A 70-residue minibinder against a bacterial ThiS family protein

The target, a ThiS family protein from bacteria: MPTVHFTANLQRHVACPTTTVEGATVGEVLAAVFDQNPRLRGYVLDEQGAVRKHMNVFVDGQQIRDRVGLGDAVTPASEIYVIQALSGG

The starting binder: SVSLELIDAVENFAVETAEEVGKKYPDLSEAELIAIVNRRGSRRFPNFPPAMMRFFSQSAVKEYRRKAAQ

The site combines a patch of target strands, including Asn56, Phe58, Tyr81 and Ile83, with the loop at Ala85 and Leu86 and a helical residue, Asn9. The binder's third helix lays Met52, Phe55 and Phe56 on the strands, while its Ser59 hydrogen bonds to the backbone of target Leu86. Nearer the binder's N-terminus, Val2 and Ile7 meet target Tyr81, and Glu11 hydrogen bonds to target Asn9. All structures and binding outcomes here come from computational prediction, not from measurement.

Round 1 makes the mutation Phe55Gln in the binder's third helix, and the result is predicted to bind far worse than the starting design. The phenylalanine ring rests against target Asn56, Phe58, Ile83 and Ala85, whereas the glutamine variant cannot be placed reliably on the target. A polar amide is probably a poor substitute on this largely hydrophobic patch.

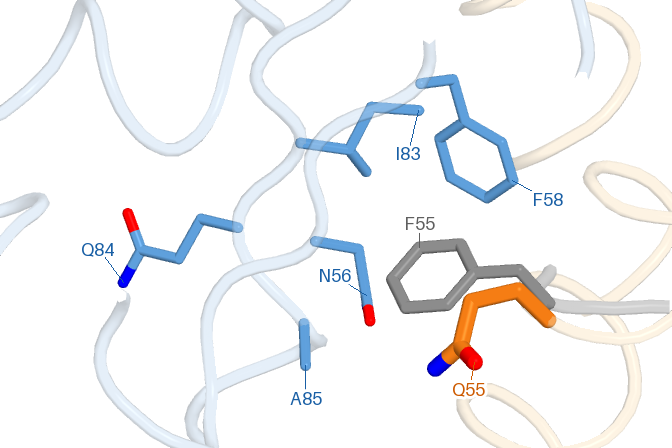
Phe55Gln, with the old side chain in gray, the new one in orange, and target Asn56, Phe58, Ile83 and Ala85 in blue. Dashes in these pictures mark polar contacts in a single prediction; only those that persist from model to model count as bonds in the text.

Round 2 combines Ala51Ile, Ser59Met and Glu63Trp along the third helix. Predicted binding is far worse, with no dependable model of the complex. Methionine lacks the hydroxyl that serine offers the backbone of target Leu86, and the other two mutations add bulk where contact was light. Any of the three could be responsible.

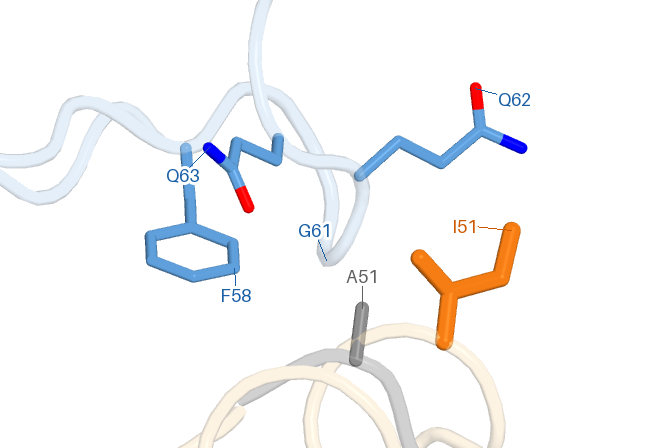
Ala51Ile beside target Phe58, Gly61 and Gln63.

In round 3, Glu11Asn in the first helix is predicted to bind worse. The hydrogen bond to target Asn9 disappears, and the asparagine lies against target Leu86 instead. Although it can still form hydrogen bonds, the shorter side chain may be unable to reach the old partner.

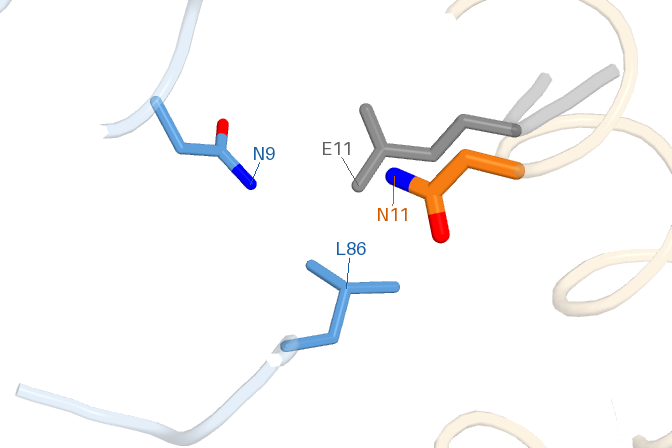
Glu11Asn with target Asn9 and Leu86.

Round 4 tries Ala60Leu in the third helix, and predicted binding is worse. Alanine only grazes target Leu86, while leucine settles against target Ala85. The added contact does not explain the loss, but it shows that touching more of the target is not always an advantage.

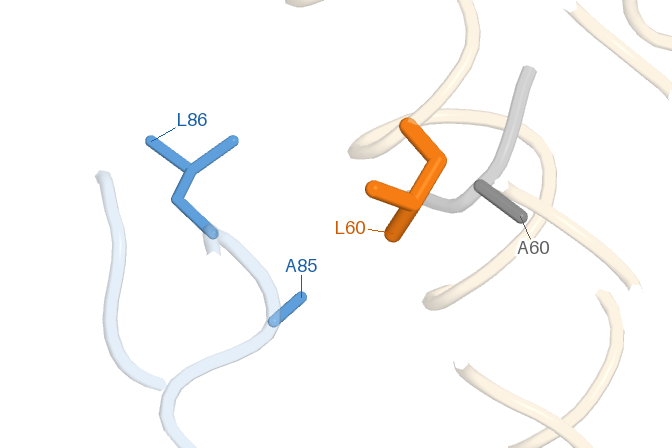
Ala60Leu next to target Ala85 and Leu86.

Round 5 brings together Ile7Trp, Phe55Gln and Glu63Leu, for a design predicted to bind far worse. Its position on the target is uncertain. Tryptophan may fit poorly where binder Ile7 meets target Tyr81, but Phe55Gln alone already causes a large loss, so little can be learned about its companions.

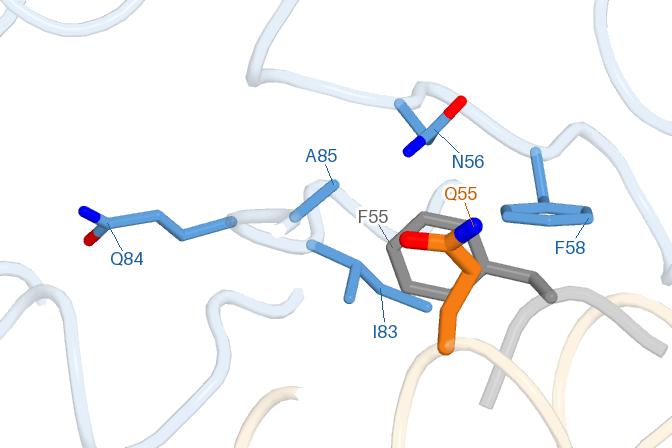
Phe55Gln among target Asn56, Phe58, Ile83 and Ala85.

Pro49Ala, in the loop before the third helix, is the mutation in round 6 and is predicted to bind worse. Proline sits against target Gly61, and without it no clear binding arrangement emerges. Its rigid ring may both cover the exposed backbone at that glycine and steady the entry into the helix.

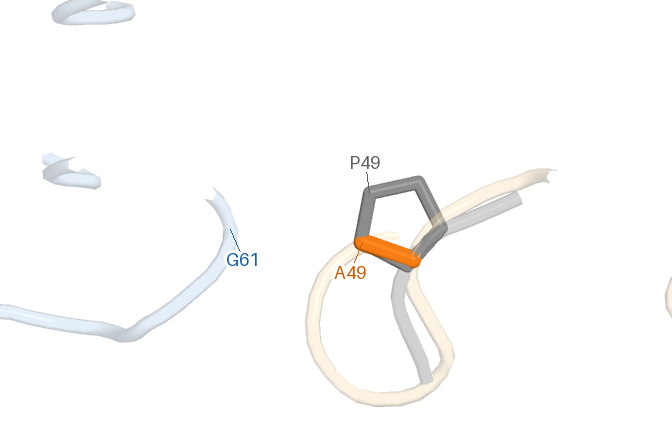
Pro49Ala opposite target Gly61.

Round 7 makes Leu4Met, Phe55Ile and Ala60Tyr, and the design is expected to bind far worse. The model gives no trustworthy new contacts. Isoleucine keeps binder position 55 hydrophobic but lacks the flat ring that lay on target Phe58 and Ile83, while tyrosine adds bulk near target Leu86. These effects cannot be separated from each other or from the first-helix change.

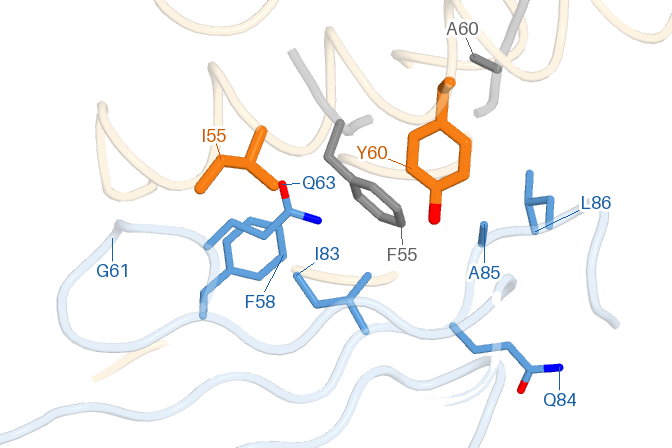
Phe55Ile and Ala60Tyr with target Phe58, Ile83, Ala85 and Leu86.

In round 8, Phe56Trp in the third helix gives worse predicted binding. Tryptophan keeps the contact with target Ile83 and also reaches target Thr7. The contacts give no clear reason for the decline, though the larger ring may be awkward to accommodate.

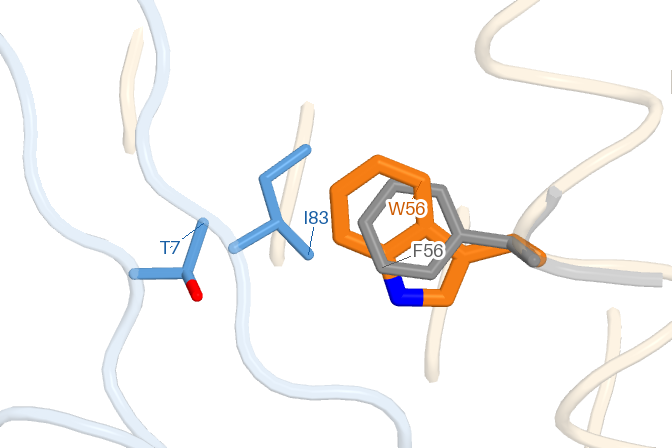
Phe56Trp near target Thr7 and Ile83.

Round 9 introduces Met52Glu, Lys62Arg and Arg66Tyr, which together are predicted to bind far worse. No convincing complex forms. Binder Met52 had covered target Phe58, Gly61 and Tyr81, whereas the other two residues had little or no contact. Burying a carboxylate against aromatic rings is a plausible cause, though that mutation is not tested alone.

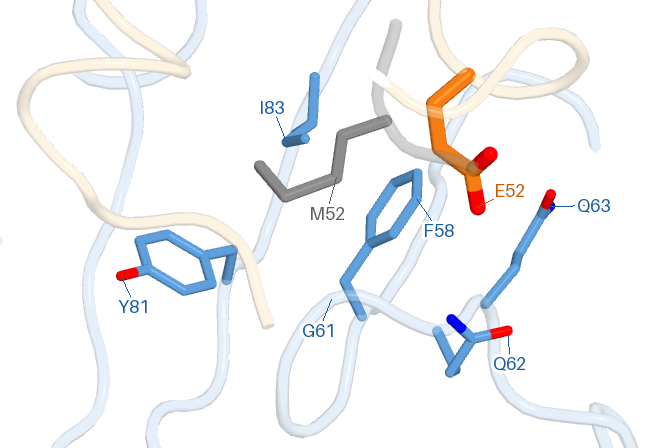
Met52Glu facing target Phe58, Gly61, Tyr81 and Ile83.

Round 10 places Leu4Tyr in the first helix, and predicted binding is worse. Leucine brushes target His5, Phe6, Gln11 and Thr18, while tyrosine makes firmer contact with target Thr7 and Gln11. Why that closer contact is unfavorable is unclear.

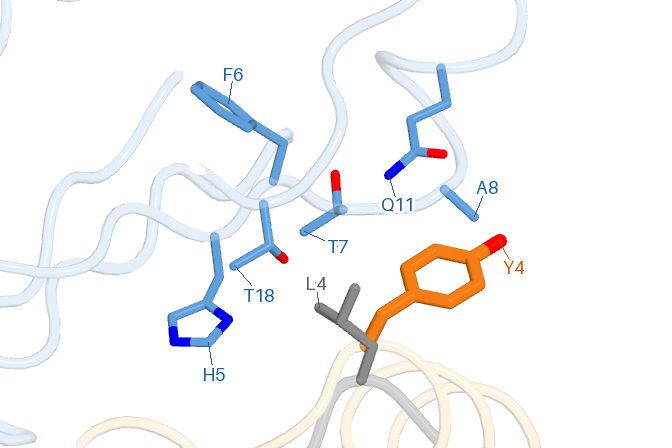
Leu4Tyr with target His5, Phe6, Thr7, Gln11 and Thr18.

With Glu11Leu in round 11, the binder is predicted to bind worse and has no well-defined placement. Leucine's side chain cannot hydrogen bond to target Asn9. Taken with Glu11Asn, this suggests that the position needs both a polar tip and enough length to deliver it.

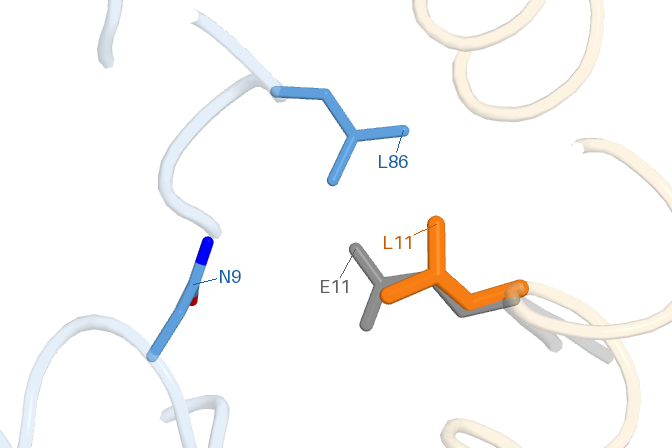
Glu11Leu beside target Asn9 and Leu86.

Round 12 puts acidic residues along the third helix with Phe56Glu, Lys62Glu and Glu63Asp. The design is predicted to bind worse. Binder Glu56 hardly reaches target Ile83, and binder Ser1 loses target Glu79. There are gains along the target loop: binder Asp63 meets Leu86 and Ser87, binder Ser59 meets Ala85, and binder Arg66 hydrogen bonds to the Ser87 backbone. These apparently do not offset the lost packing or the added negative charge.

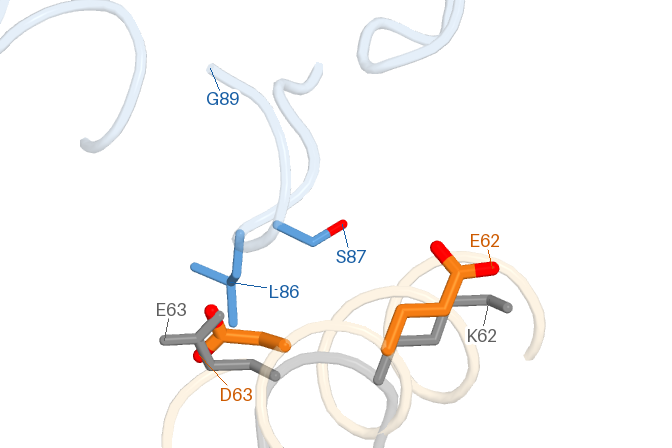
Glu63Asp and Lys62Glu along target Leu86, Ser87 and Gly89.

Round 13 combines Phe56Glu, Ala60Val and Lys62Arg, and predicted binding is far worse. The complex is too uncertain for its contacts to be read. As in the previous round, a charge replaces the ring beside hydrophobic target Ile83, and valine may also crowd target Leu86, but neither effect is isolated.

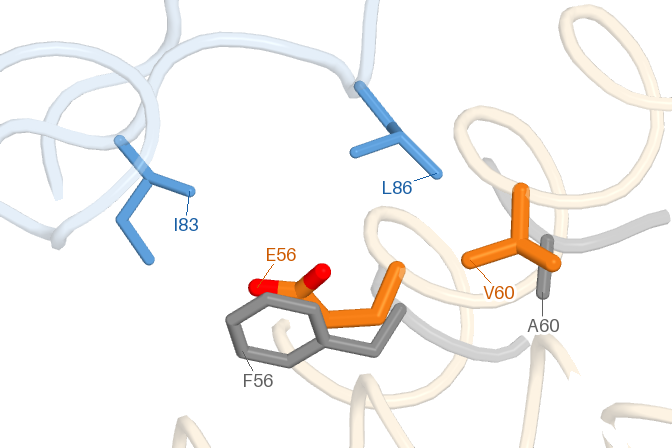
Phe56Glu and Ala60Val near target Ile83 and Leu86.

In round 14, Leu4Phe, Phe55Trp and Arg66Lys yield a design predicted to bind far worse, with no settled position on the target. Tryptophan may be too large for the space among target Asn56, Phe58, Ile83 and Ala85, although the two peripheral mutations could contribute. The starting sequence remains the best design so far.

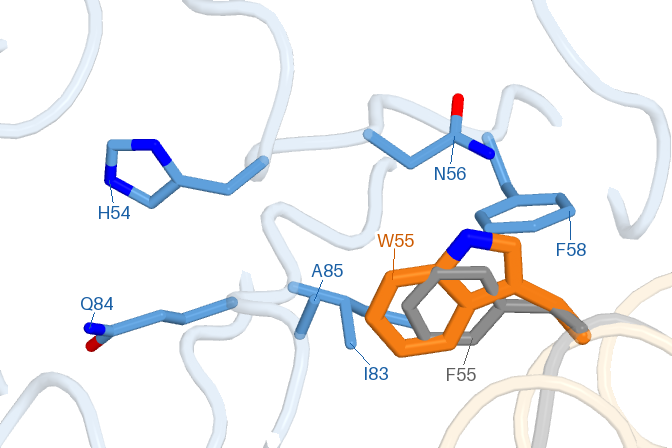
Phe55Trp among target His54, Asn56, Phe58, Ile83 and Ala85.

Round 15 makes Val2Pro, Phe56Met and Glu63His, and the result is predicted to bind better. In the binder's opening loop, proline preserves valine's packing and backbone hydrogen bond with target Tyr81. Binder Met56 has no lasting target contact, so the ring on target Ile83 is dispensable in this combination. Binder His63 lies against target Leu86, which glutamate only skimmed, and binder Ser59 gains target Ala85. A closer fit to the target loop or a stiffer N-terminus could explain the shared gain. All three mutations are carried forward.

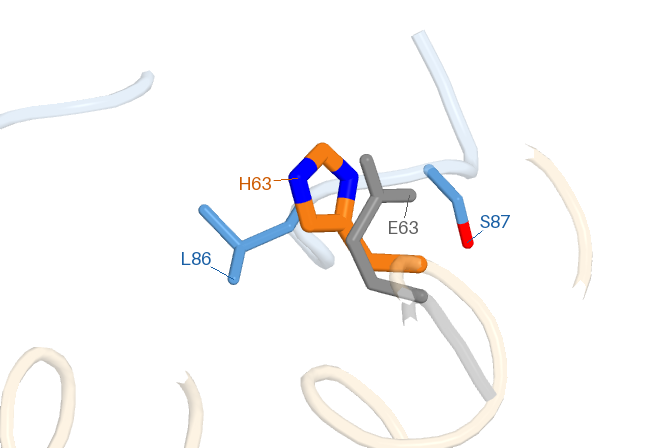
Glu63His next to target Leu86 and Ser87.

Round 16 adds Ala51Val to this new design, and predicted binding becomes far worse. The alanine, early in the third helix, lightly touches target Phe58, Gly61 and Gln63, and with valine the binder no longer docks convincingly. There is probably too little room here for a branched side chain, and valine is also less suited to a helix.

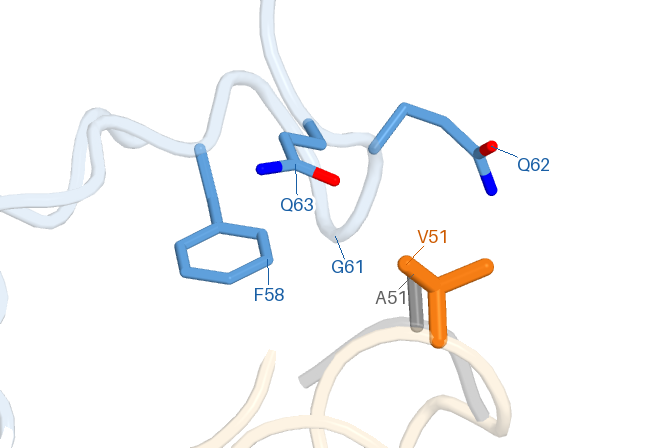
Ala51Val facing target Phe58, Gly61 and Gln63.

Round 17 tests Lys62Arg alone, late in the third helix, and it is predicted to bind better. Lysine only brushes target Ser87, whereas arginine reaches Gly89 at the end of the target chain. Its long side chain and broad, positively charged tip plausibly suit this exposed tail. The mutation joins the best design so far. It also appeared in rounds 9 and 13, where its companions may have masked a benefit.

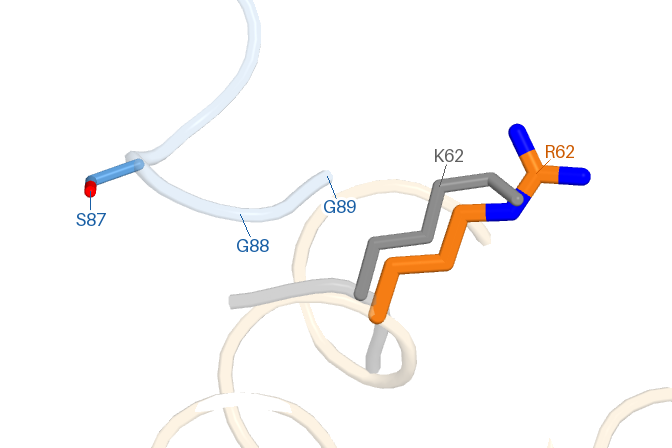
Lys62Arg along target Ser87, Gly88 and Gly89.

Round 18 applies Pro2Val, Arg62Lys and His63Asp, and the design is predicted to bind far worse than the best so far. Valine keeps the contacts with target Tyr81, but lysine gives up target Gly89. Aspartate still touches target Leu86, yet lacks the hydrogen bond that histidine by now makes to the backbone of target Ser87. Binder Glu11 also loses its bond to target Asn9, and binder Arg66 leaves target Gly88, though binder Met52 gains target Gly61. A looser hold on the tail is a likely contributor.

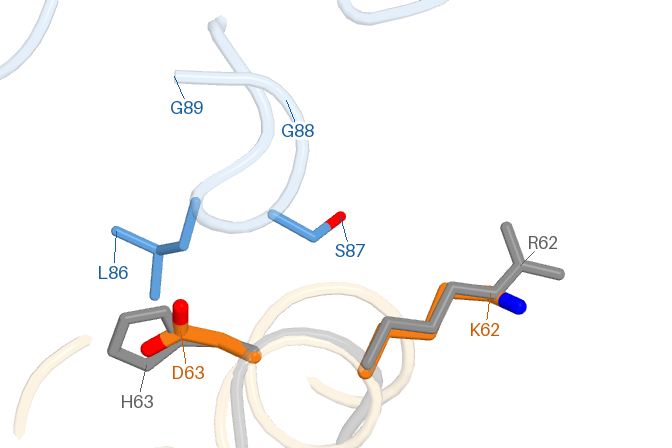
His63Asp and Arg62Lys with target Leu86, Ser87, Gly88 and Gly89.

In round 19, Met53Arg in the third helix is predicted to bind better and is kept. Neither side chain makes persistent contact with the target, although nearby binder Ala51 now rests against target Phe58. The effect is presumably indirect, perhaps a small shift of the helix, and the contacts do not establish its cause.

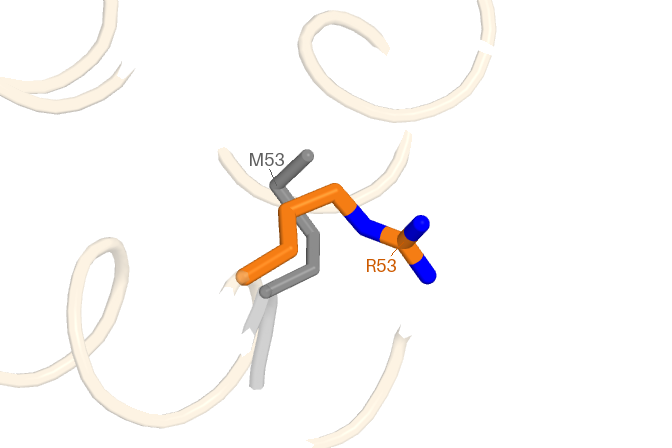
Met53Arg on the binder, with no target residue close enough to show.

The best design overall comes from round 19 and carries Val2Pro, Met53Arg, Phe56Met, Lys62Arg and Glu63His. It is predicted to bind far better than the starting design, and its interface is modelled with confidence.

The final binder: SPSLELIDAVENFAVETAEEVGKKYPDLSEAELIAIVNRRGSRRFPNFPPAMRRFMSQSAVRHYRRKAAQ

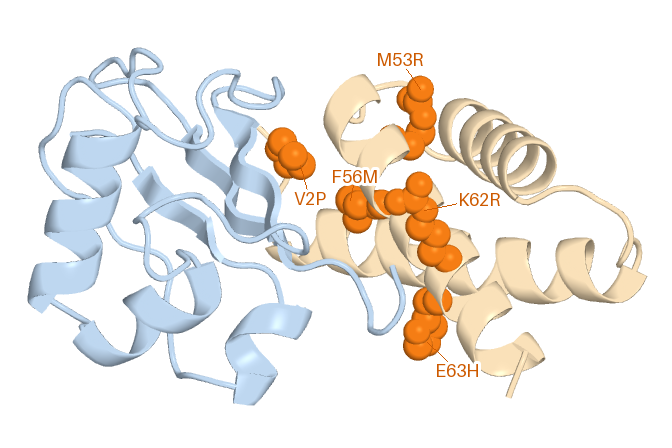
The whole final complex, with the target in pale blue, the binder in pale orange and the side chains that differ from the start as orange spheres.

The predictions favor a binder with a closely fitted hydrophobic center on the target's strands. Binder Phe55 covers target Asn56, Phe58, Ile83 and Ala85, and binder Met52 spans target Phe58 and Tyr81. Beside them, the binder does best with a small alanine at 51 and a proline at 49. Binder Pro2 and Ile7 add nonpolar cover for target Tyr81.

Around that center, the predictions favor polar side chains with the reach to meet specific partners: binder Glu11 for target Asn9, binder Ser59 for the backbone of target Leu86, and binder His63 for the backbone of target Ser87. Arginines at binder positions 62 and 66 follow the target's tail to Gly89 and Gly88, and arginine is preferred to methionine at 53 despite having no steady contact.

In the binder, the predictions argue against enlarging Ala51 or Ala60, placing tyrosine at 4 or tryptophan at 56, shortening Glu11 or making it nonpolar, and replacing Pro49 or Phe55. Acidic residues at 52 or 56, facing the target's hydrophobic patch, also look best avoided, although that evidence comes only from combined mutations.